A minibinder for a bacterial acylphosphatase, swap by swap

A cysteine sat in the middle of the site, just where a loop of the target ran into a helix. That target was an acylphosphatase from an unclassified member of the Bdellovibrionales, and the binder was a helical protein of 89 residues. Every structure and effect on binding described here was computed, so each is a plausible guess and none is a measurement.

Target sequence: MQCFKFVVSGRVQGVCFRASTVRFVTKTHLNIRGYVKNVSNGDVEVLAQGDSESLDVLHGWLKKGPPLAKVLSVKVVKIDSFCNYDDFKITY

Starting binder sequence: KASVEKLQRAINLFKEALREFRRTGKVPLSIFSNSVILSVVEEEGDELLTAMIILAKGAVMSGEYGRDFIIEAIQDVINKLEELKKANQ

Co-folded model of the target and the binder:
Amino acid sequence: MQCFKFVVSGRVQGVCFRASTVRFVTKTHLNIRGYVKNVSNGDVEVLAQGDSESLDVLHGWLKKGPPLAKVLSVKVVKIDSFCNYDDFKITY
Amino acid sequence: KASVEKLQRAINLFKEALREFRRTGKVPLSIFSNSVILSVVEEEGDELLTAMIILAKGAVMSGEYGRDFIIEAIQDVINKLEELKKANQ
Repeated sequence: MQCFKFVVSGRVQGVCFRASTVRFVTKTHLNIRGYVKNVSNGDVEVLAQGDSESLDVLHGWLKKGPPLAKVLSVKVVKIDSFCNYDDFKITY
Repeated sequence: KASVEKLQRAINLFKEALREFRRTGKVPLSIFSNSVILSVVEEEGDELLTAMIILAKGAVMSGEYGRDFIIEAIQDVINKLEELKKANQ
């Protein structure tokens, strides 16, 4: 189990990015815990704990996002500290 | 461009639809054919607003989307309308 933070930049707020991320994790049955939230600078932040395969699938999806999004970049930051989440939810 | 008053009426309609959705779990589909909404879409000519409304309508009609998706889709339309209203003031 690893924990990563994905910082998604571009036209990514106001395009249902957060709800679409939760839907993607659920519909593809990824074993991922954490959150997705809007950041004040216009980015979307995803904190994800899961196995390497699930994290790779999520990362690939985040590079495209939902149909109305225009993703310019996804920064990946490994989190060395323990992540303790029970589910994957939108955080405000 | 749509008037500030018309944009505010559109905002209020979507806010009411969102409140009703939170209470009952249903969005009245008539909002997507409402003359004020259609007029704002035509007069603004904003490609993103139009796409956001089409997305929201499709999500409501399909029944395949969860509560959080519907709330975010409608709230995003509201926020976009607020942005347009500020721009037209």

The binder faced the target mainly with its fourth and fifth helices. From the fourth, Leu48 rested against the target's Arg11, Ala51 against Leu68, and Leu55 against Cys16 and Leu68. Tyr65, in a binder loop, lay along the target's Arg23. From the fifth, Phe69, Glu72 and Asp76 met the target stretch from Gly14 to Ser20. Each round made swaps in the template, meaning the best design so far, and was compared with it.

Round 1 changed the binder's glutamate 42 to lysine and glutamine 75 to glutamate. Neither old residue, in the third and fifth helices respectively, had a lasting contact with the target. The pair came out ahead in the prediction and became the template. The new side chains made no steady contact either, so the interface did not explain the gain, and neither swap could be credited alone.

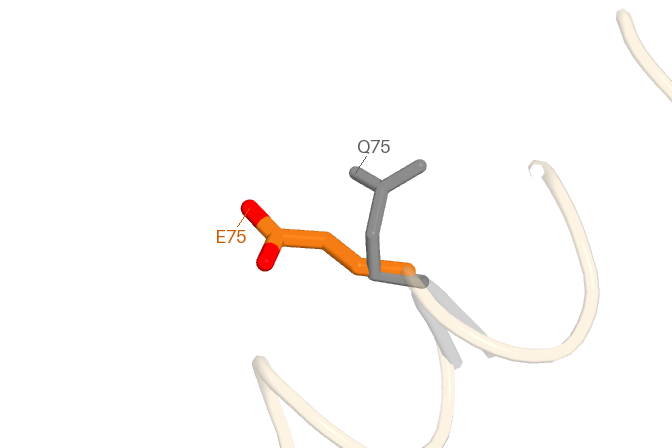
Glutamine 75 to glutamate, with the old side chain gray and the new one orange; target residues, blue in these close-ups, were too distant to draw here. In every panel, a dashed line is a polar contact in that particular model; some don't hold up in repeat predictions, and the text doesn't count them.

Round 2 turned serine 30 to alanine in the second helix and valine 60 to isoleucine in the fourth. Neither had been in regular contact with the target. The prediction came out about level, and the template stayed. The new residues also kept clear of the target, as might be expected of modest changes outside the interface.

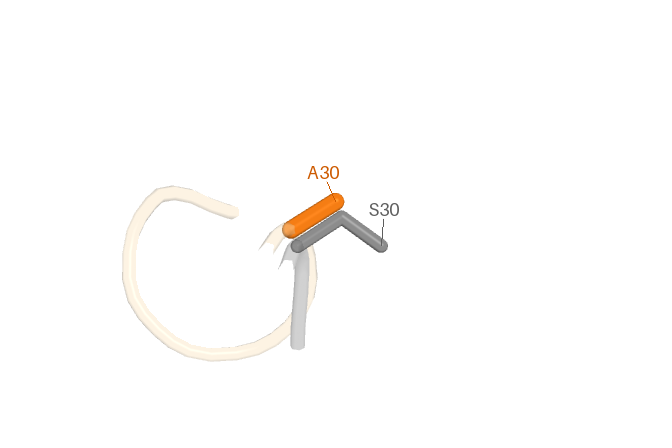
Serine 30 to alanine, with no target residue near enough to draw.

In round 3 the swap was leucine 55 to lysine, at the fourth-helix position that leaned on the target's Cys16 and Leu68. This design came out far behind in the prediction and was dropped. It could no longer be placed on the target with confidence. Leucine had offered a branched, nonpolar surface to nonpolar neighbours, and a charge in that spot probably lost its surrounding water without finding a partner.

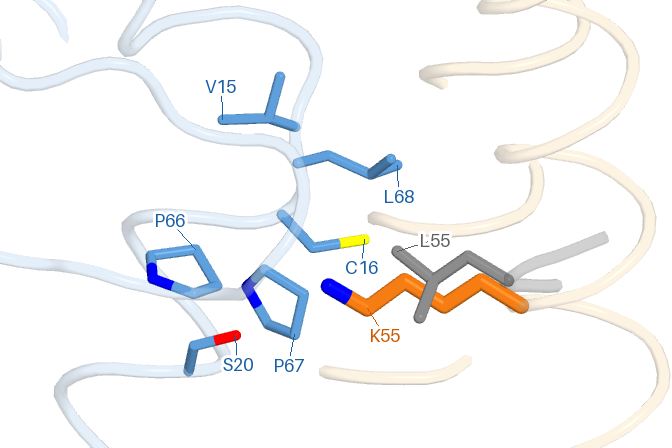
Leucine 55 to lysine, beside the target's Val15, Cys16, Ser20, Pro66, Pro67 and Leu68.

Round 4 tried threonine 50 to serine, also in the fourth helix but with no steady hold on the target. The two designs came out roughly even in the prediction, so threonine remained. Serine made no lasting contact either, which suggested that the missing methyl group had done little for the interface.

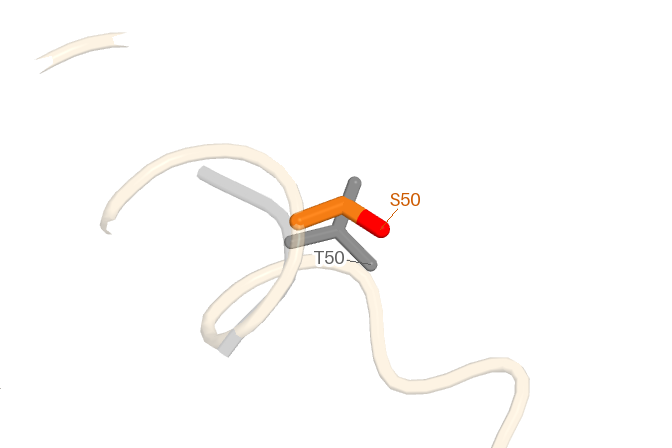
Threonine 50 to serine, with no target residue within drawing range.

Round 5 combined glutamate 64 to methionine with glutamate 72 to lysine. Glu64, in a loop, had hydrogen-bonded through its backbone to the target's Arg23. Glu72 had nestled against the target's Cys16, Arg18 and Ala19, forming a salt bridge with Arg18 and a hydrogen bond to the Ala19 backbone. In the prediction the variant came out far behind, and it was discarded. No reliable binding arrangement emerged. The first turn of a helix has exposed backbone NH groups that welcome a negative charge, so a lysine there, next to an arginine, was the likelier culprit, although the swaps were not separated.

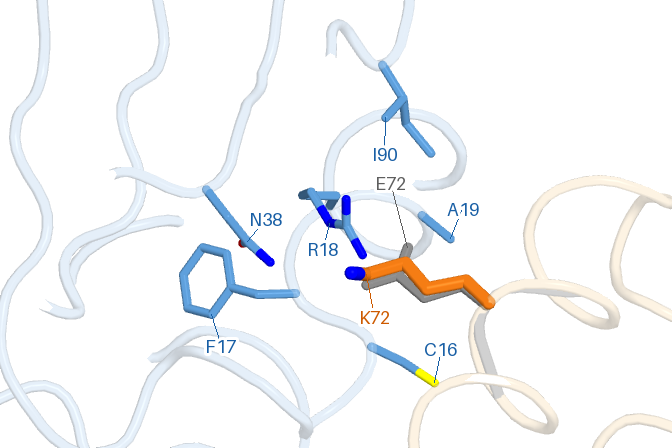
Glutamate 72 to lysine, laid onto the earlier design's pose, with the target's Cys16, Phe17, Arg18, Ala19, Asn38 and Ile90.

Round 6 changed leucine 48 to aspartate and aspartate 68 to serine. Leu48 had rested on Arg11 in a target strand, while the binder's Asp68, in the fifth helix, had only grazed Ala19 and Ile90. The result came out well behind in the prediction and was not kept. Its position on the target was uncertain. Aspartate might seem a natural partner for arginine, but arginine also has a long hydrocarbon stem, which leucine may have covered better. The serine could have shared the blame.

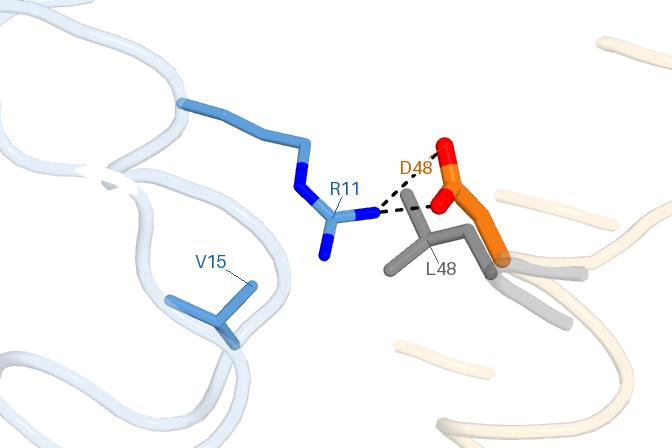
Leucine 48 to aspartate, near the target's Arg11 and Val15.

Round 7 swapped glutamate 64 to lysine, at the loop residue whose backbone bonded to the target's Arg23. It came out neither ahead nor behind in the prediction, leaving the template unchanged. Lys64 made the same hydrogen bond, presumably because a backbone contact depends little on the side chain. That tolerance pointed further toward position 72 as the trouble in round 5.

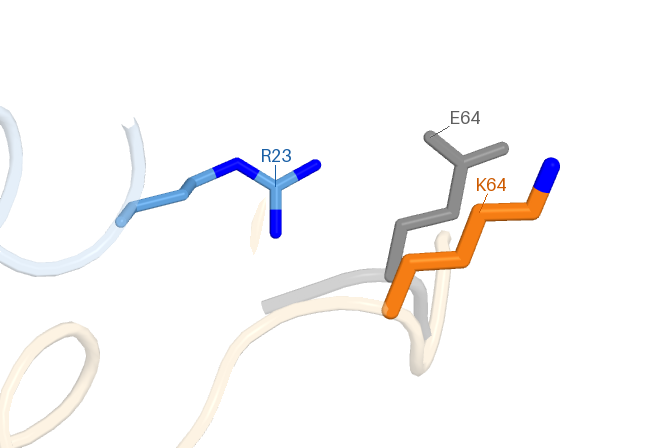
Glutamate 64 to lysine, next to the target's Arg23.

Round 8 paired leucine 55 to glutamate with glutamate 72 to tyrosine. The leucine had touched the target's Cys16 and Leu68, and the glutamate had engaged Cys16, Arg18 and Ala19. Together the swaps came out far behind in the prediction and were abandoned. The modelled complex had no dependable orientation. Either could have sufficed: one put a charge against a nonpolar patch, and the other replaced a salt-bridging acid with a bulky neutral ring.

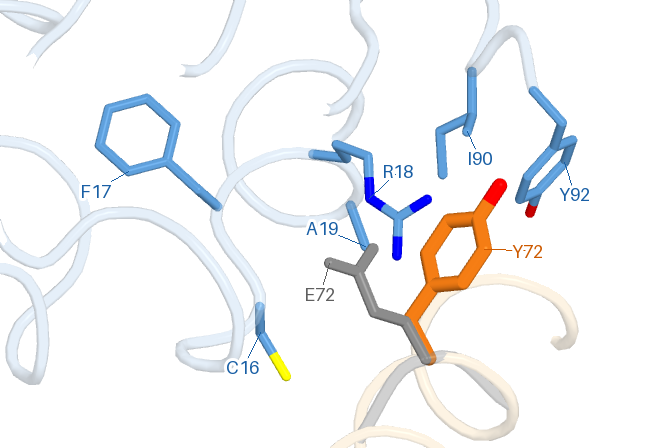
Glutamate 72 to tyrosine, laid onto the earlier design's pose, with the target's Cys16, Phe17, Arg18, Ala19, Ile90 and Tyr92.

Round 9 took phenylalanine 69 to tyrosine. In the template, this fifth-helix ring lay against the target's Cys16 and Ala19. The prediction came out essentially tied, and phenylalanine was retained. Tyrosine kept those contacts and also reached Ser20, while the binder's Leu55 lost touch with Cys16. There seemed to be room for the hydroxyl group, but no net benefit from it.

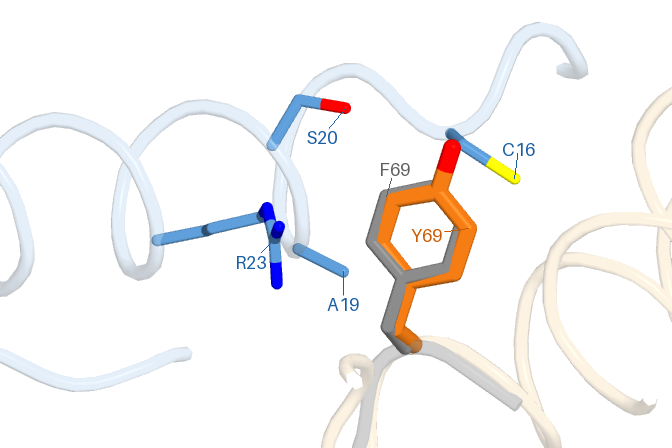
Phenylalanine 69 to tyrosine, among the target's Cys16, Ala19, Ser20 and Arg23.

Round 10 changed methionine 52 to glutamine in the fourth helix, where methionine had only brushed the target's Gly14 and Leu68. The design came out far ahead in the prediction and took over as the template. Gln52 hydrogen-bonded to the backbone of Gly14, and the binder's Glu47 gained a salt bridge with the target's Arg11. Glycine leaves its backbone accessible, and glutamine has about the reach of methionine but ends in an amide. It probably turned a loose touch into a directional bond that settled the helix against the target.

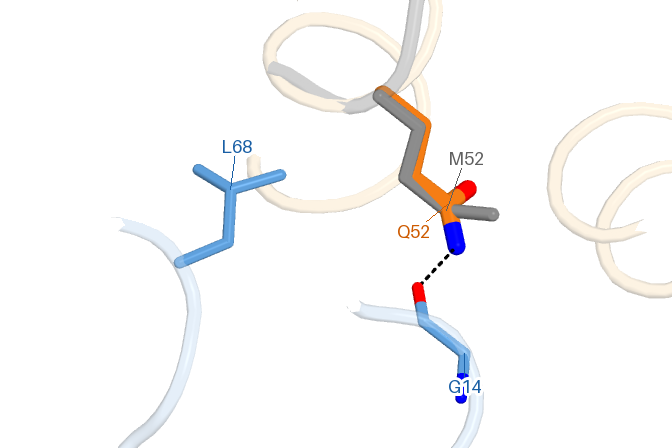
Methionine 52 to glutamine, beside the target's Gly14 and Leu68.

In round 11 the swap was proline 28 to lysine, in a binder loop that position 28 kept without any steady target contact. The lysine version came out far behind in the prediction and was set aside. It found no trustworthy placement, a result the contacts did not explain. Proline restricts the backbone, so it may have helped hold the binder's own shape.

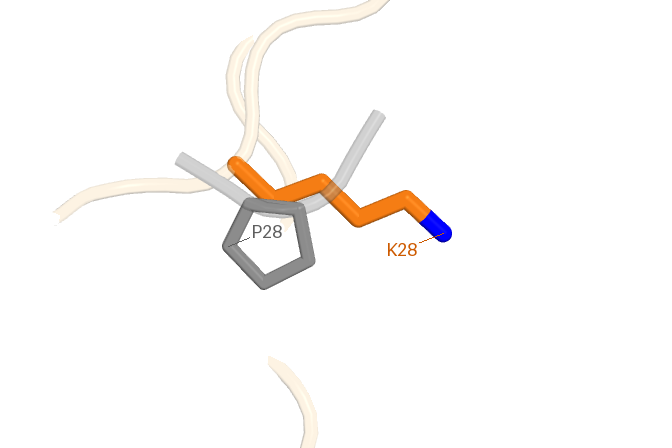
Proline 28 to lysine, with no target residue close enough to show.

Round 12 shortened glutamate 72 to aspartate. In this template the glutamate touched the target's Cys16, Arg18 and Ala19, formed the Arg18 salt bridge, and hydrogen-bonded to the backbone of Phe17, Arg18 and Ala19. Aspartate came out far behind in the prediction, so glutamate stayed. Asp72 kept the salt bridge and the contact with Ala19 but lost the backbone bonds and its packing against Cys16 and Arg18. The bridge from the binder's Glu47 to Arg11 also disappeared. Charge alone was evidently not enough, and the side chain probably needed glutamate's extra carbon to reach the start of the helix.

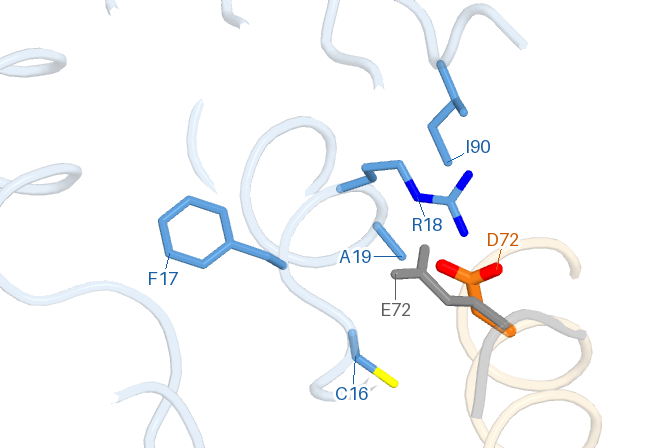
Glutamate 72 to aspartate, facing the target's Cys16, Phe17, Arg18, Ala19 and Ile90.

Round 13 changed the binder's own arginine 23 to glutamate in the first helix and isoleucine 37 to valine in the third. Neither had consistently met the target. The variant came out on a par with the template in the prediction and was not adopted. Both new residues stayed off the interface, and although the binder's Phe69 slipped away from the target's Ser20, that contact appeared to matter little.

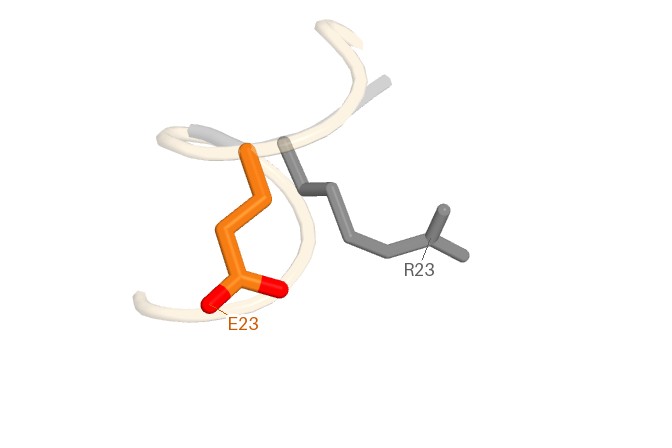
The binder's arginine 23 to glutamate, with no target residue near enough to draw.

Round 14 joined glutamate 20 to isoleucine, in the first helix, with a repeat of threonine 50 to serine. Both old residues lacked steady target contacts. Again the prediction came out about level, and the template stood. The replacements made no such contacts themselves. The binder's Asp68 settled against Ile90 while Phe69 left Ser20, apparently minor shifts at the rim of the site.

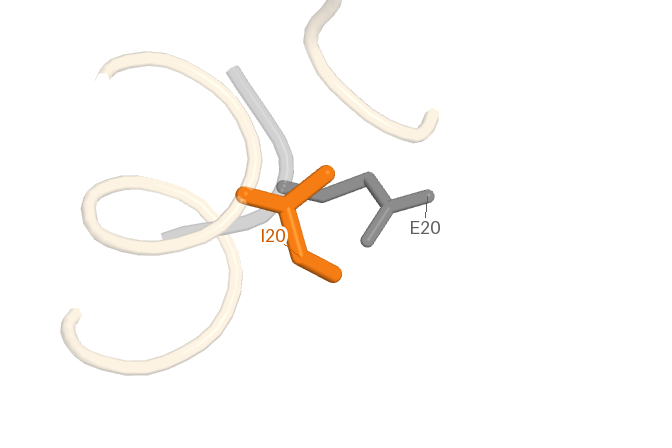
Glutamate 20 to isoleucine, with no target residue in drawing range.

Round 15 made phenylalanine 69 to leucine and glutamate 72 to asparagine. The ring had covered the target's Cys16, Ala19 and Ser20, and the acid had held Arg18 and the neighbouring backbone. This combination came out far behind in the prediction and went no further. Where it would sit on the target became unclear. Asparagine is as short as aspartate and also uncharged, so it could account for the loss, leaving the effect of leucine unknown.

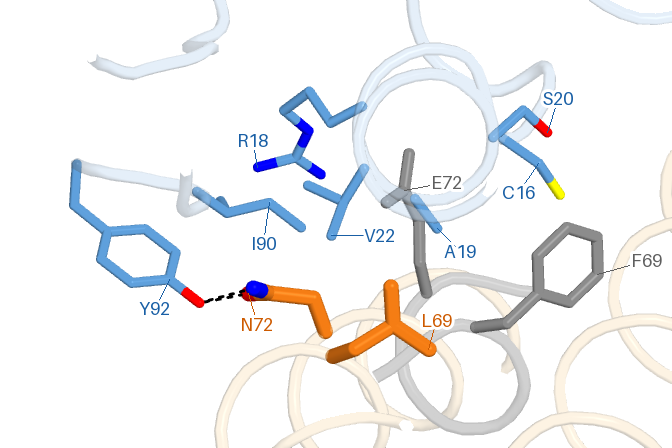
Glutamate 72 to asparagine and phenylalanine 69 to leucine, with the target's Cys16, Arg18, Ala19, Ser20, Val22, Ile90 and Tyr92.

Round 16 changed aspartate 68 to methionine and aspartate 76 to valine, both in the fifth helix. Asp68 had lightly touched the target's Ala19 and Ile90, while Asp76 had lain against Gly14 and hydrogen-bonded to the backbone of Val15 and Cys16. The prediction had the pair come out far behind, and the template was kept. Met68 rested against Val22 and Ile90, and Val76 still touched Gly14 but made no hydrogen bonds. The binder's Glu47 and Leu48 lost Arg11, and Glu72 lost its bond to Phe17. Leaving the target's loop backbone without a polar partner was the likely cost, though valine was never tested alone.

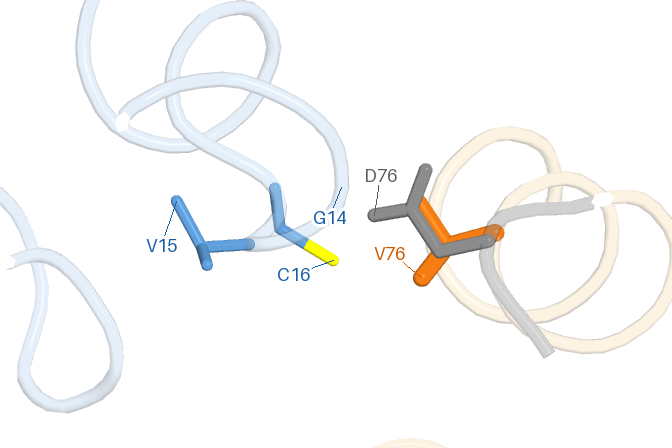
Aspartate 76 to valine, against the target's Gly14, Val15 and Cys16.

The best design overall was the one from round 10, which came out far ahead of the start in the prediction and had a confidently modelled interface. It carried glutamate 42 to lysine, glutamine 75 to glutamate and methionine 52 to glutamine.

Final binder sequence: KASVEKLQRAINLFKEALREFRRTGKVPLSIFSNSVILSVVKEEGDELLTAQIILAKGAVMSGEYGRDFIIEAIEDVINKLEELKKANQ

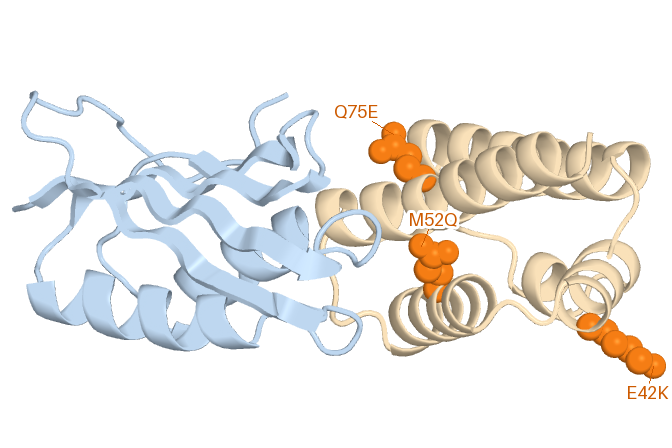
The whole final complex, with the target pale blue, the binder pale orange and the side chains that differ from the start as orange spheres.

The predictions favored a binder that supplied polar partners for the target's exposed backbone from Gly14 to Ala19. That meant glutamine at binder position 52 for Gly14, glutamate at 72 for Arg18 and the start of the helix, and probably aspartate at 76 for Val15 and Cys16. Around these they favored leucine at 55 against the target's Cys16 and Leu68, and an aromatic ring at 69 over Cys16 and Ala19. Glu47 and Leu48 met the target's Arg11, and the untested Ala51 and Tyr65 met its Leu68 and Arg23, while position 64 accepted either charge. The predictions argued against a charge at 55, a shorter acid at 72 and replacing the binder's Pro28 with lysine. On the weaker evidence of paired swaps, they also disfavored a neutral or positive residue at 72, aspartate at 48 and a nonpolar residue at 76.